Interviewer: A loop glutamate, ringed by antibody side chains, marks this site on peptide methionine sulfoxide reductase from Actinomycetes. The binder is an antibody Fv, numbered sequentially along each chain.

The target sequence is: MDQEATEAARLFARVPLGHSTVRYAGRTWSLTRSEQVGGRSQKVWAEERGGTAVVSANLYSPGDGADRFRPCEMPAAVVLDFLAGWEPT

The starting design is: VH: QVQLVQSGAEVKKPGASVKVSCKASGYTFTDHFINWMRQAPGQGLEWMGWIDPEFGITTYADKFQGRVTFTLDTSISTAYMELSRLRSDDTAVYYCARKNQDDSALDYWGQGTLVTVSS VL: DVVMTQSPLSLPVTLGQPASISCRSSQSLDIMPGYTFLHWYLQKPGQSPQLLIYLVSNRASGVPDRFSGSGSGTDFTLKISRVEAEDVGVYYCMQSLGLRSTFGQGTKLEIK

Computed backbone of the complex, before any changes:
């Protein structure tokens, strides 16, 4: 649990703020990282180009406790594998 | 035991709104998204959207965008679906279901709420 | 949105015989390595839908082993090795690949 959120935070930090185009699993994806509340709330959103697949999750860093990693309607492993495996174009 | 209990049947006139409740028990309410579906008489299942109970983030199917609103009362582990400007073809059984965060399947369903829209 | 197409839409079956239901998606559901977000539900007469099979081939808790799922890419199959009277109802496939889920039209299984 704590290890998952810690890994998610590390992987979130590798994603450039704003919009990027990346490669993952043999396909091209648009990838966006956004922040709210001074960086305490972050979101990644990836869309498959030429298809409808989406990878999305939030990371909450409240400052007084552990980070909370919240995938958007998908298994945590799906998001973590994407965040670990994408490559810049 | 995980259970989703929905509010009772409603009869509405065209142009009105309806609000269906879905009370969850047997698990941590904020751990799993609540999805909403409907099923018109004799028809198949139609996905309406979901709400994240922890943060109130929503997604609506395009067909319902602008007419449907999902809300929460986390103090009583309850999700709500409100559909406005009702038409006769909104007559359906409305379901809530929990999405399992490990596999994305809808593993527990409410009993359904019949909404009848007639003049 | 991903369109899910089931066949047949009506499936009369002799008690004790096998049954097979097909589900095809308008795009591959194998995009995410290790996960194919395709699920099956059964709605028995007068009841809410219930989860039958998740992630193509995994039986939900309490589901008898006469039910099996298979498939990949865009083509998926639900099989019942020996149909029993309690299996009557409407079967739905569902994809959850993106944030927007979609159901097949349903297959009504009846004992003839």
């Amino acid at each position: 649990m704590d290890q998952e959120a810690t890994e998610a935070a590390r992987l979130f930090a590798r994603v450039p703020l704003g919009h990027s185009t990346v490669r993952y699993a043999g396909r091209t994806w648009s990838l966006t990282r956004s922040e709210q509340v001074g960086g305490r709330s972050q979101k990644v959103w990836a869309e498959e180009r030429g298809g409808t697949a989406v990878v999305s999750a939030n990371l909450y860093s409240p400052g007084d406790g552990a980070d909370r990693f919240r995938p958007c309607e998908m298994p945590a492993a799906v998001v973590l594998d994407f965040l670990a495996g994408w490559e810049p174009t | 035991q995980v259970q989703l209990v929905q509010s009772g049947a409603e009869v509405k006139k065209p142009g009105a709104s309806v609000k269906v409740s879905c009370k969850a028990s047997g698990y941590t309410f904020t751990d799993h998204f609540i999805n909403w579906m409907r099923q018109a008489p004799g028809q198949g299942l139609e996905w309406m959207g979901w709400i994240d109970p922890e943060f109130g983030i929503t997604t609506y199917a395009d067909k319902f965008q602008g007419r449907v609103t999902f809300t929460l009362d986390t103090s009583i582990s309850t999700a709500y679906m409100e559909l406005s400007r009702l038409r006769s073809d909104d007559t359906a059984v409305y379901y809530c279901a929990r999405k399992n965060q490990d596999d994305s399947a809808l593993d527990y369903w409410g009993q359904g709420t019949l909404v009848t829209v007639s003049s | 949105d991903v369109v899910m197409t089931q066949s047949p839409l009506s499936l009369p079956v002799t008690l004790g015989q096998p049954a097979s239901i097909s589900c095809r998606s308008s795009q591959s559901l194998d995009i995410m390595p290790g996960y194919t977000f395709l699920h099956w539900y059964l709605q028995k007469p007068g009841q809410s839908p219930q989860l039958l099979i998740y992630l193509v081939s995994n039986r939900a808790s309490g589901v008898p082993d006469r039910f099996s799922g298979s498939g990949s890419g865009t083509d998926f199959t639900l099989k019942i090795s020996r149909v029993e009277a309690e299996d009557v109802g409407v079967y739905y496939c569902m994809q959850s690949l993106g944030l927007r889920s979609t159901f097949g039209q349903g297959t009504k299984l009846e004992i003839k």

Designer: Every structure and binding effect here is computed, and none is measured. Each mutant is compared with the template, meaning the best design so far.

Interviewer: Light-chain M32, in CDR-L1, rests against target W29, V55 and V78. If the M32F mutant were made, would it lose grip?

Designer: No, its predicted grip tightens. Phenylalanine keeps those contacts and adds target A53, although light-chain I31 loses touch with target E48. The ring probably covers this hydrophobic patch better than methionine does. This mutant becomes the template.

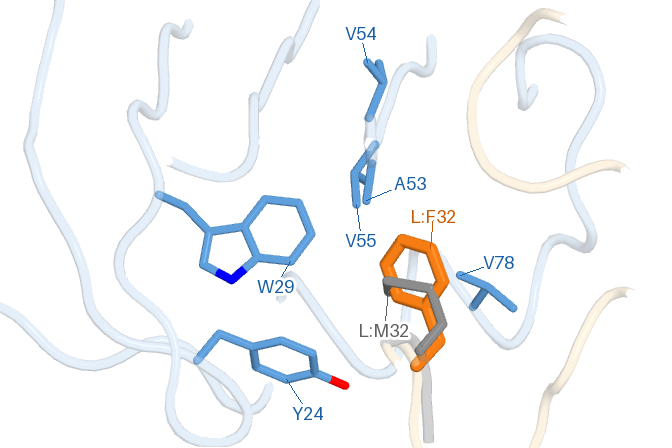
Light-chain M32F near target W29, A53, V55 and V78, with the old side chain gray, the new one orange and target residues blue. Dashes in these pictures mark polar contacts in a single prediction; a bond that most other predictions lack is treated as absent in the text.

Interviewer: Light-chain F37 lies against target P75 and V78. Does F37V strengthen the hold?

Designer: No, predicted binding gets far weaker. The mutant has no reliable modelled placement, so its contacts are unknown. Valine may be too short to reach the surface the ring covers.

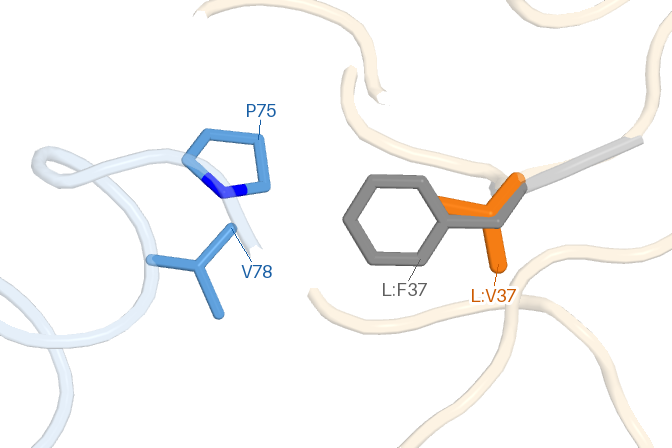
Light-chain F37V, laid onto the template's pose beside target P75 and V78.

Interviewer: Heavy-chain K99, in CDR-H3, touches that loop glutamate, target E73, and forms a salt bridge with it. What is the expected outcome of K99Y?

Designer: Binding is likely improved, and the replacement is carried forward. Tyrosine still lies against target E73 and hydrogen-bonds to the backbone of E73 and M74. Heavy-chain W50 and light-chain L99 also gain contact with target C72. Holding the loop's backbone seems to be worth more here than pairing with its charge.

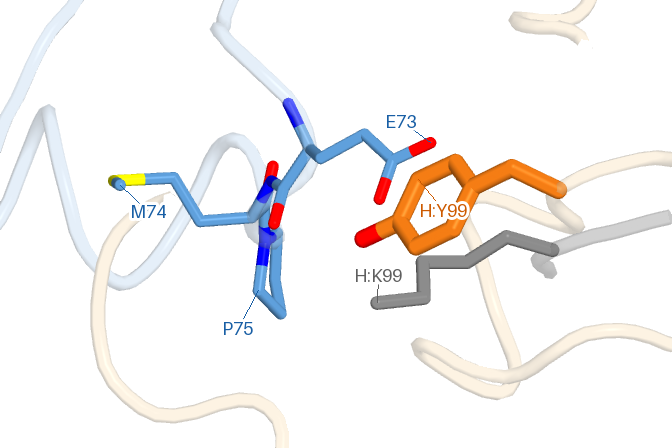
Heavy-chain K99Y with target E73, M74 and P75.

Interviewer: Nearby, heavy-chain Q101 hydrogen-bonds to the backbone of target M74. True or false: Q101H would favor binding.

Designer: False; predicted binding is about the same. Histidine bonds to the backbone of target C72 instead, plausibly an even trade. The template keeps glutamine.

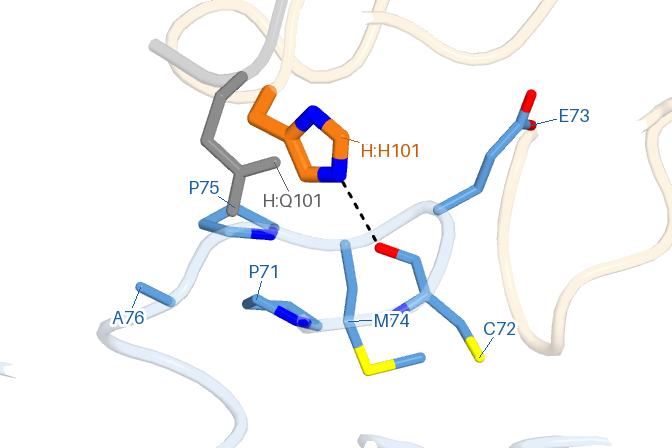
Heavy-chain Q101H along target P71 through A76.

Interviewer: Light-chain I31, in CDR-L1, nestles against target R27, W29 and A53. True or false: with I31D, the antibody no longer binds as well as the template.

Designer: True, it is predicted to bind less well. Aspartate keeps target A53 but leaves R27 and W29 and sits against E48. Lost nonpolar contact and repulsion between the neighboring acids probably both contribute.

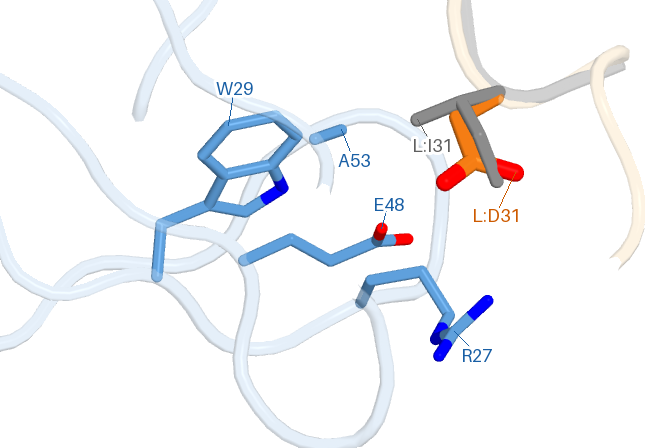
Light-chain I31D among target R27, W29, E48 and A53.

Interviewer: Heavy-chain S104, in CDR-H3, only grazes target P75, while light-chain F32 covers target W29, A53, V55 and V78. Would a mutant with both S104H and F32Y lose grip?

Designer: Yes, its modelled grip loosens. Histidine presses on target P75. Tyrosine leaves target W29 and A53, keeps V55 and V78, and meets V54, bonding to its backbone. Light-chain Q27 loses its hydrogen bond to the backbone of target T52, and light-chain P33 loses target A25. This pair alone cannot show which replacement is responsible.

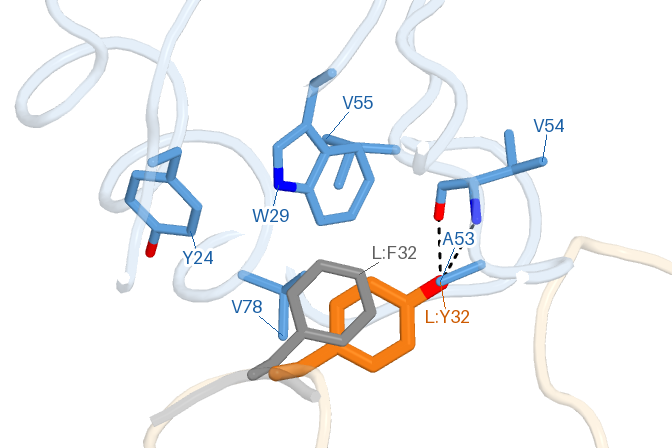
Light-chain F32Y near target W29, V54, V55 and V78.

Interviewer: Heavy-chain Y99 holds the backbone of target E73 and M74, and light-chain P33 touches target Y24 and A25. Do Y99R and P33K together strengthen the hold?

Designer: No, computed binding gets much weaker. Arginine makes a salt bridge with target E73 but lacks the backbone bonds, and lysine merely brushes target D81. Heavy-chain N35 loses its hydrogen bond to target E73, while heavy-chain W50 and light-chain L99 lose target C72. Either replacement could be costly, since both give up contacts.

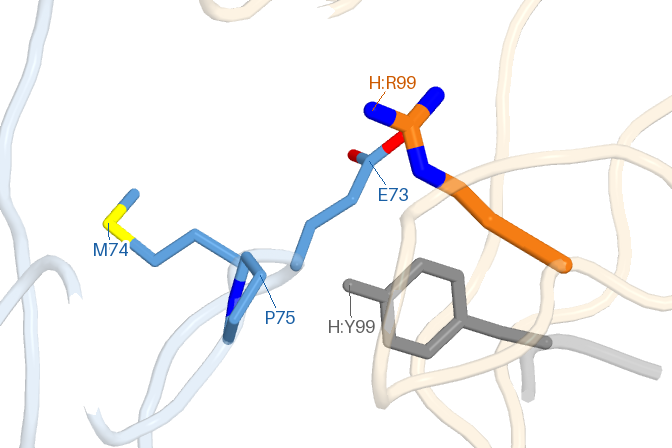
Heavy-chain Y99R in the double mutant, with target E73, M74 and P75.

Interviewer: What is the expected outcome of heavy-chain Y99R alone, replacing that same backbone-bonding tyrosine?

Designer: Binding is likely impaired, and severely. Arginine again trades the backbone bonds for a salt bridge with target E73. Heavy-chain S104 gains a bond to that glutamate's backbone, but heavy-chain W50 loses target C72. Both lysine and arginine trail tyrosine, suggesting that its ring and hydroxyl suit this position better than a positive charge.

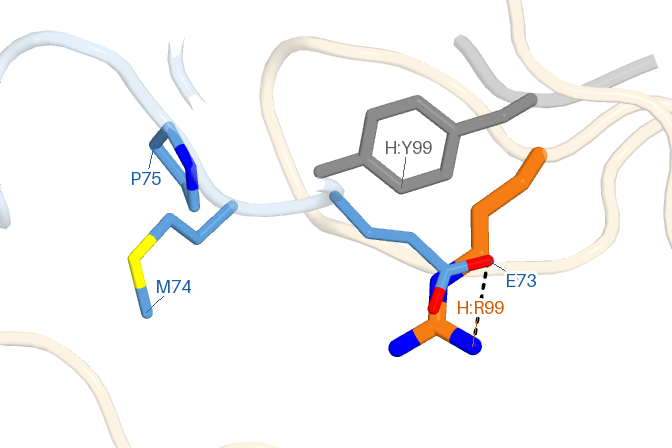
Heavy-chain Y99R alone, with target E73, M74 and P75.

Interviewer: Back to heavy-chain S104, which hardly reaches target P75. True or false: S104H by itself would favor binding.

Designer: False; it is predicted to disfavor binding strongly. Histidine meets target P75, and again light-chain Q27 loses its bond to the target T52 backbone and light-chain P33 loses target A25. Those losses therefore do not require light-chain F32Y. The added bulk may shift the antibody enough to loosen CDR-L1.

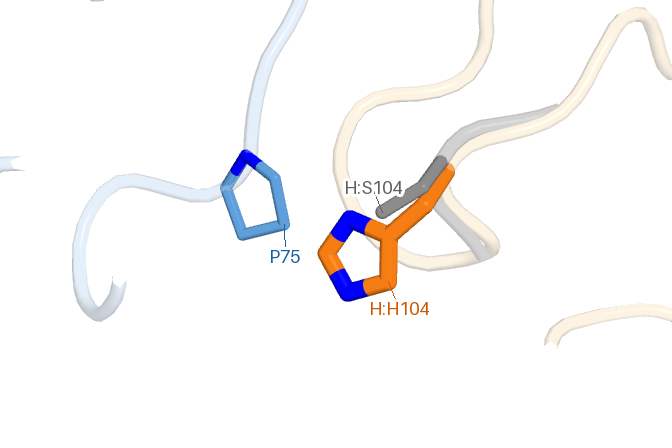
Heavy-chain S104H beside target P75.

Interviewer: Light-chain I31 sits against target R27, W29 and A53. True or false: with I31W, the antibody no longer binds as well.

Designer: True, it is expected to bind far less well. Tryptophan keeps those partners, adds target Y24 and hydrogen-bonds to E48, while light-chain L99 gains target E73. But light-chain P33 loses target Y24 and A25, and light-chain Q27 loses its bond to the target T52 backbone. The large ring seems to make its contacts by displacing its neighbors.

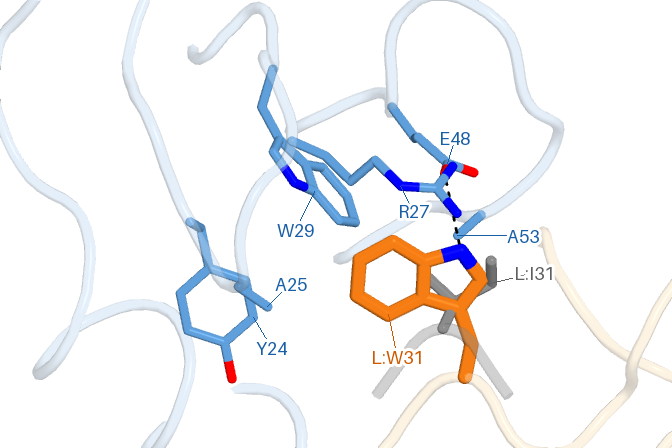
Light-chain I31W among target Y24, R27, W29, E48 and A53.

Interviewer: Heavy-chain E54, in CDR-H2, forms salt bridges with target R68 and R70, and heavy-chain Q101 bonds to the target M74 backbone. Would a mutant with E54D and Q101E lose grip?

Designer: No, its predicted grip stays about the same. The shorter aspartate bridges only to target R68, and the new glutamate bonds to the backbone of target A76. Both replacements may be tolerated, or their effects may cancel. Neither is kept.

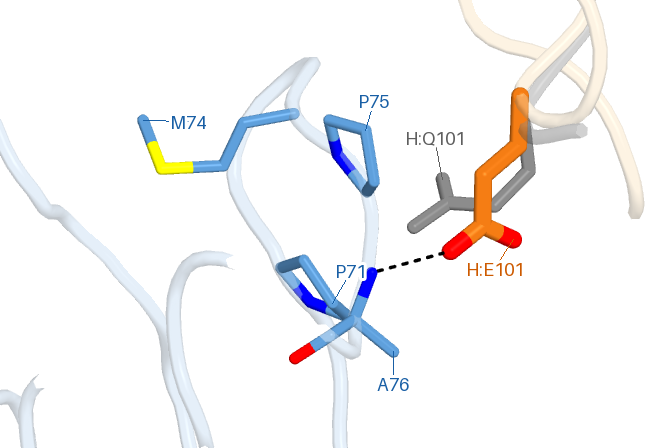
Heavy-chain Q101E near target P71, M74, P75 and A76.

Interviewer: Light-chain L97, in CDR-L3, touches target A53. Does L97F strengthen the hold?

Designer: No, modelled binding gets weaker. Phenylalanine touches the same alanine and nothing new, so the contacts do not explain the drop.

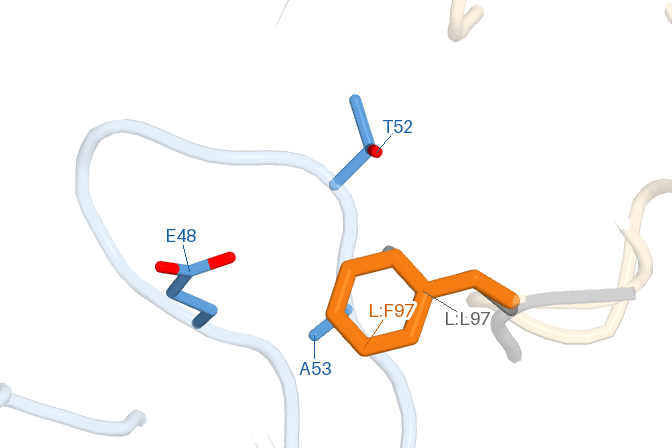
Light-chain L97F near target E48, T52 and A53.

Interviewer: Its neighbor, light-chain G98, just skims target V54 and E73. Give the expected outcome of G98Y.

Designer: Binding is likely impaired relative to the template. Tyrosine reaches target T52 and A53, but light-chain P33 comes away from target Y24 and A25. Glycine's small size or backbone freedom may let the light-chain loops settle on the target together.

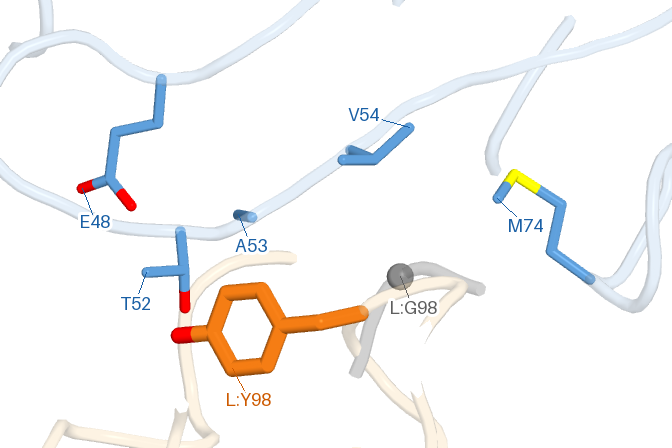
Light-chain G98Y near target T52, A53 and V54.

Interviewer: Heavy-chain F33, in CDR-H1, lies over target C72 and E73. True or false: F33R would favor binding.

Designer: False; it is predicted to disfavor binding. Arginine keeps both contacts and bonds to the backbone of target P71, but brings its positive charge close to target R70. That repulsion, perhaps with the loss of the ring, may outweigh the new bond.

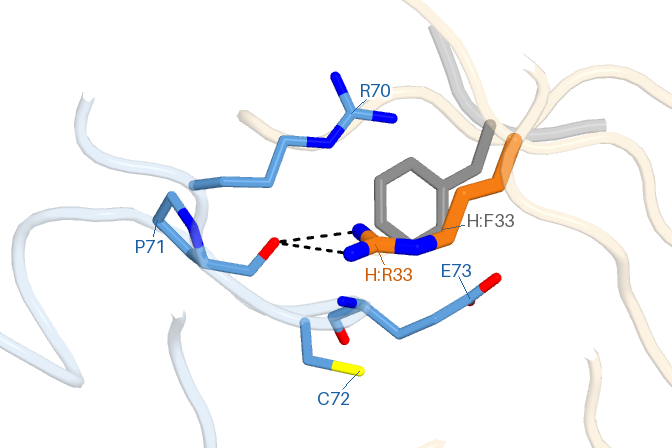
Heavy-chain F33R with target R70, P71, C72 and E73.

Interviewer: Light-chain F32 covers target W29, A53, V55 and V78, and light-chain L99, in CDR-L3, meets target W45, V54 and C72. True or false: with F32L and L99K, the antibody no longer binds as well.

Designer: False; it is predicted to bind better, and both replacements enter the template. Leucine keeps target W29 and V55. Lysine loses target C72 but keeps W45 and V54 and forms a salt bridge with E47. Elsewhere, light-chain L97 gains a backbone-to-backbone hydrogen bond with target V54, light-chain I31 regains target E48, and heavy-chain F55 reaches target R68. The salt bridge is a plausible cause, though neither replacement is seen alone.

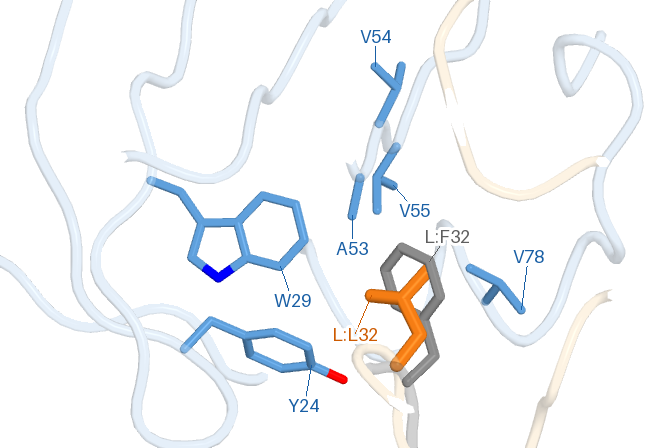
Light-chain F32L near target W29, A53, V55 and V78.

Interviewer: Light-chain K99 now lies along target W45 and V54 and pairs with E47. If the K99W mutant were made, would it lose grip?

Designer: Yes, its computed grip loosens. Tryptophan still touches target W45 and V54 but cannot form the salt bridge, which supports the idea that lysine's charged tip matters.

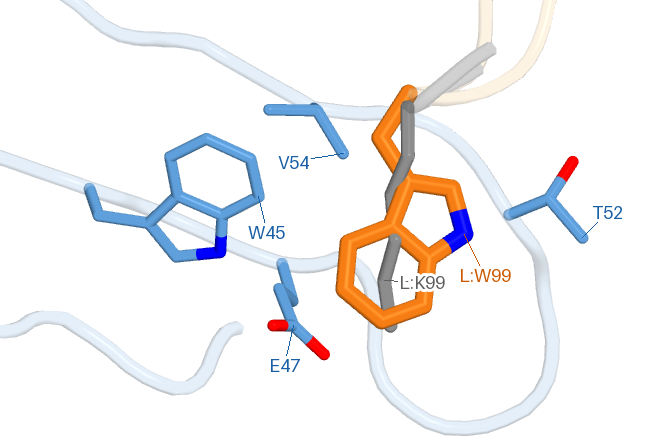
Light-chain K99W with target W45, E47, T52 and V54.

Interviewer: Which design comes out best overall?

Designer: The one carrying heavy-chain K99Y with light-chain M32L and L99K. It is predicted to bind far better than the start, and its interface is modelled with confidence.

Its sequence is: VH: QVQLVQSGAEVKKPGASVKVSCKASGYTFTDHFINWMRQAPGQGLEWMGWIDPEFGITTYADKFQGRVTFTLDTSISTAYMELSRLRSDDTAVYYCARYNQDDSALDYWGQGTLVTVSS VL: DVVMTQSPLSLPVTLGQPASISCRSSQSLDILPGYTFLHWYLQKPGQSPQLLIYLVSNRASGVPDRFSGSGSGTDFTLKISRVEAEDVGVYYCMQSLGKRSTFGQGTKLEIK

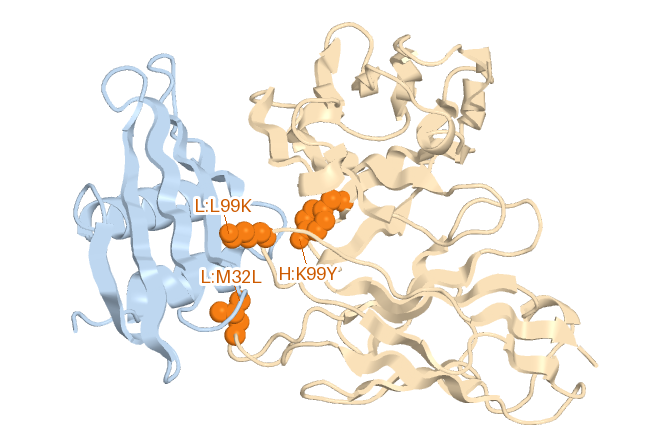
The whole final complex, target pale blue and binder pale orange, with heavy-chain Y99 and light-chain L32 and K99 as orange spheres.

Interviewer: So what does this target want from a binder?

Designer: Around target E73, the predictions favor aromatic rings and hydrogen bonds: heavy-chain F33 and W50 against the loop, N35 bonding to the glutamate, and Y99 holding the backbone. They favor complementary charges on either side, with heavy-chain D52 and E54 facing the target's R68 and R70 patch, and light-chain K99 reaching target E47.

Across the more hydrophobic surface, they favor nonpolar side chains at light-chain 31 and 32 against target W29, and the ring of light-chain F37 on target P75. Light-chain 97 does better as leucine than as phenylalanine.

They disfavor arginine at heavy-chain 33 or 99, aspartate at light-chain 31, and extra bulk at heavy-chain 104 or light-chain 31 and 98. A larger side chain can gain contacts of its own yet lower predicted binding, so check that light-chain Q27 still holds target T52 and that light-chain P33 still rests on target Y24 and A25.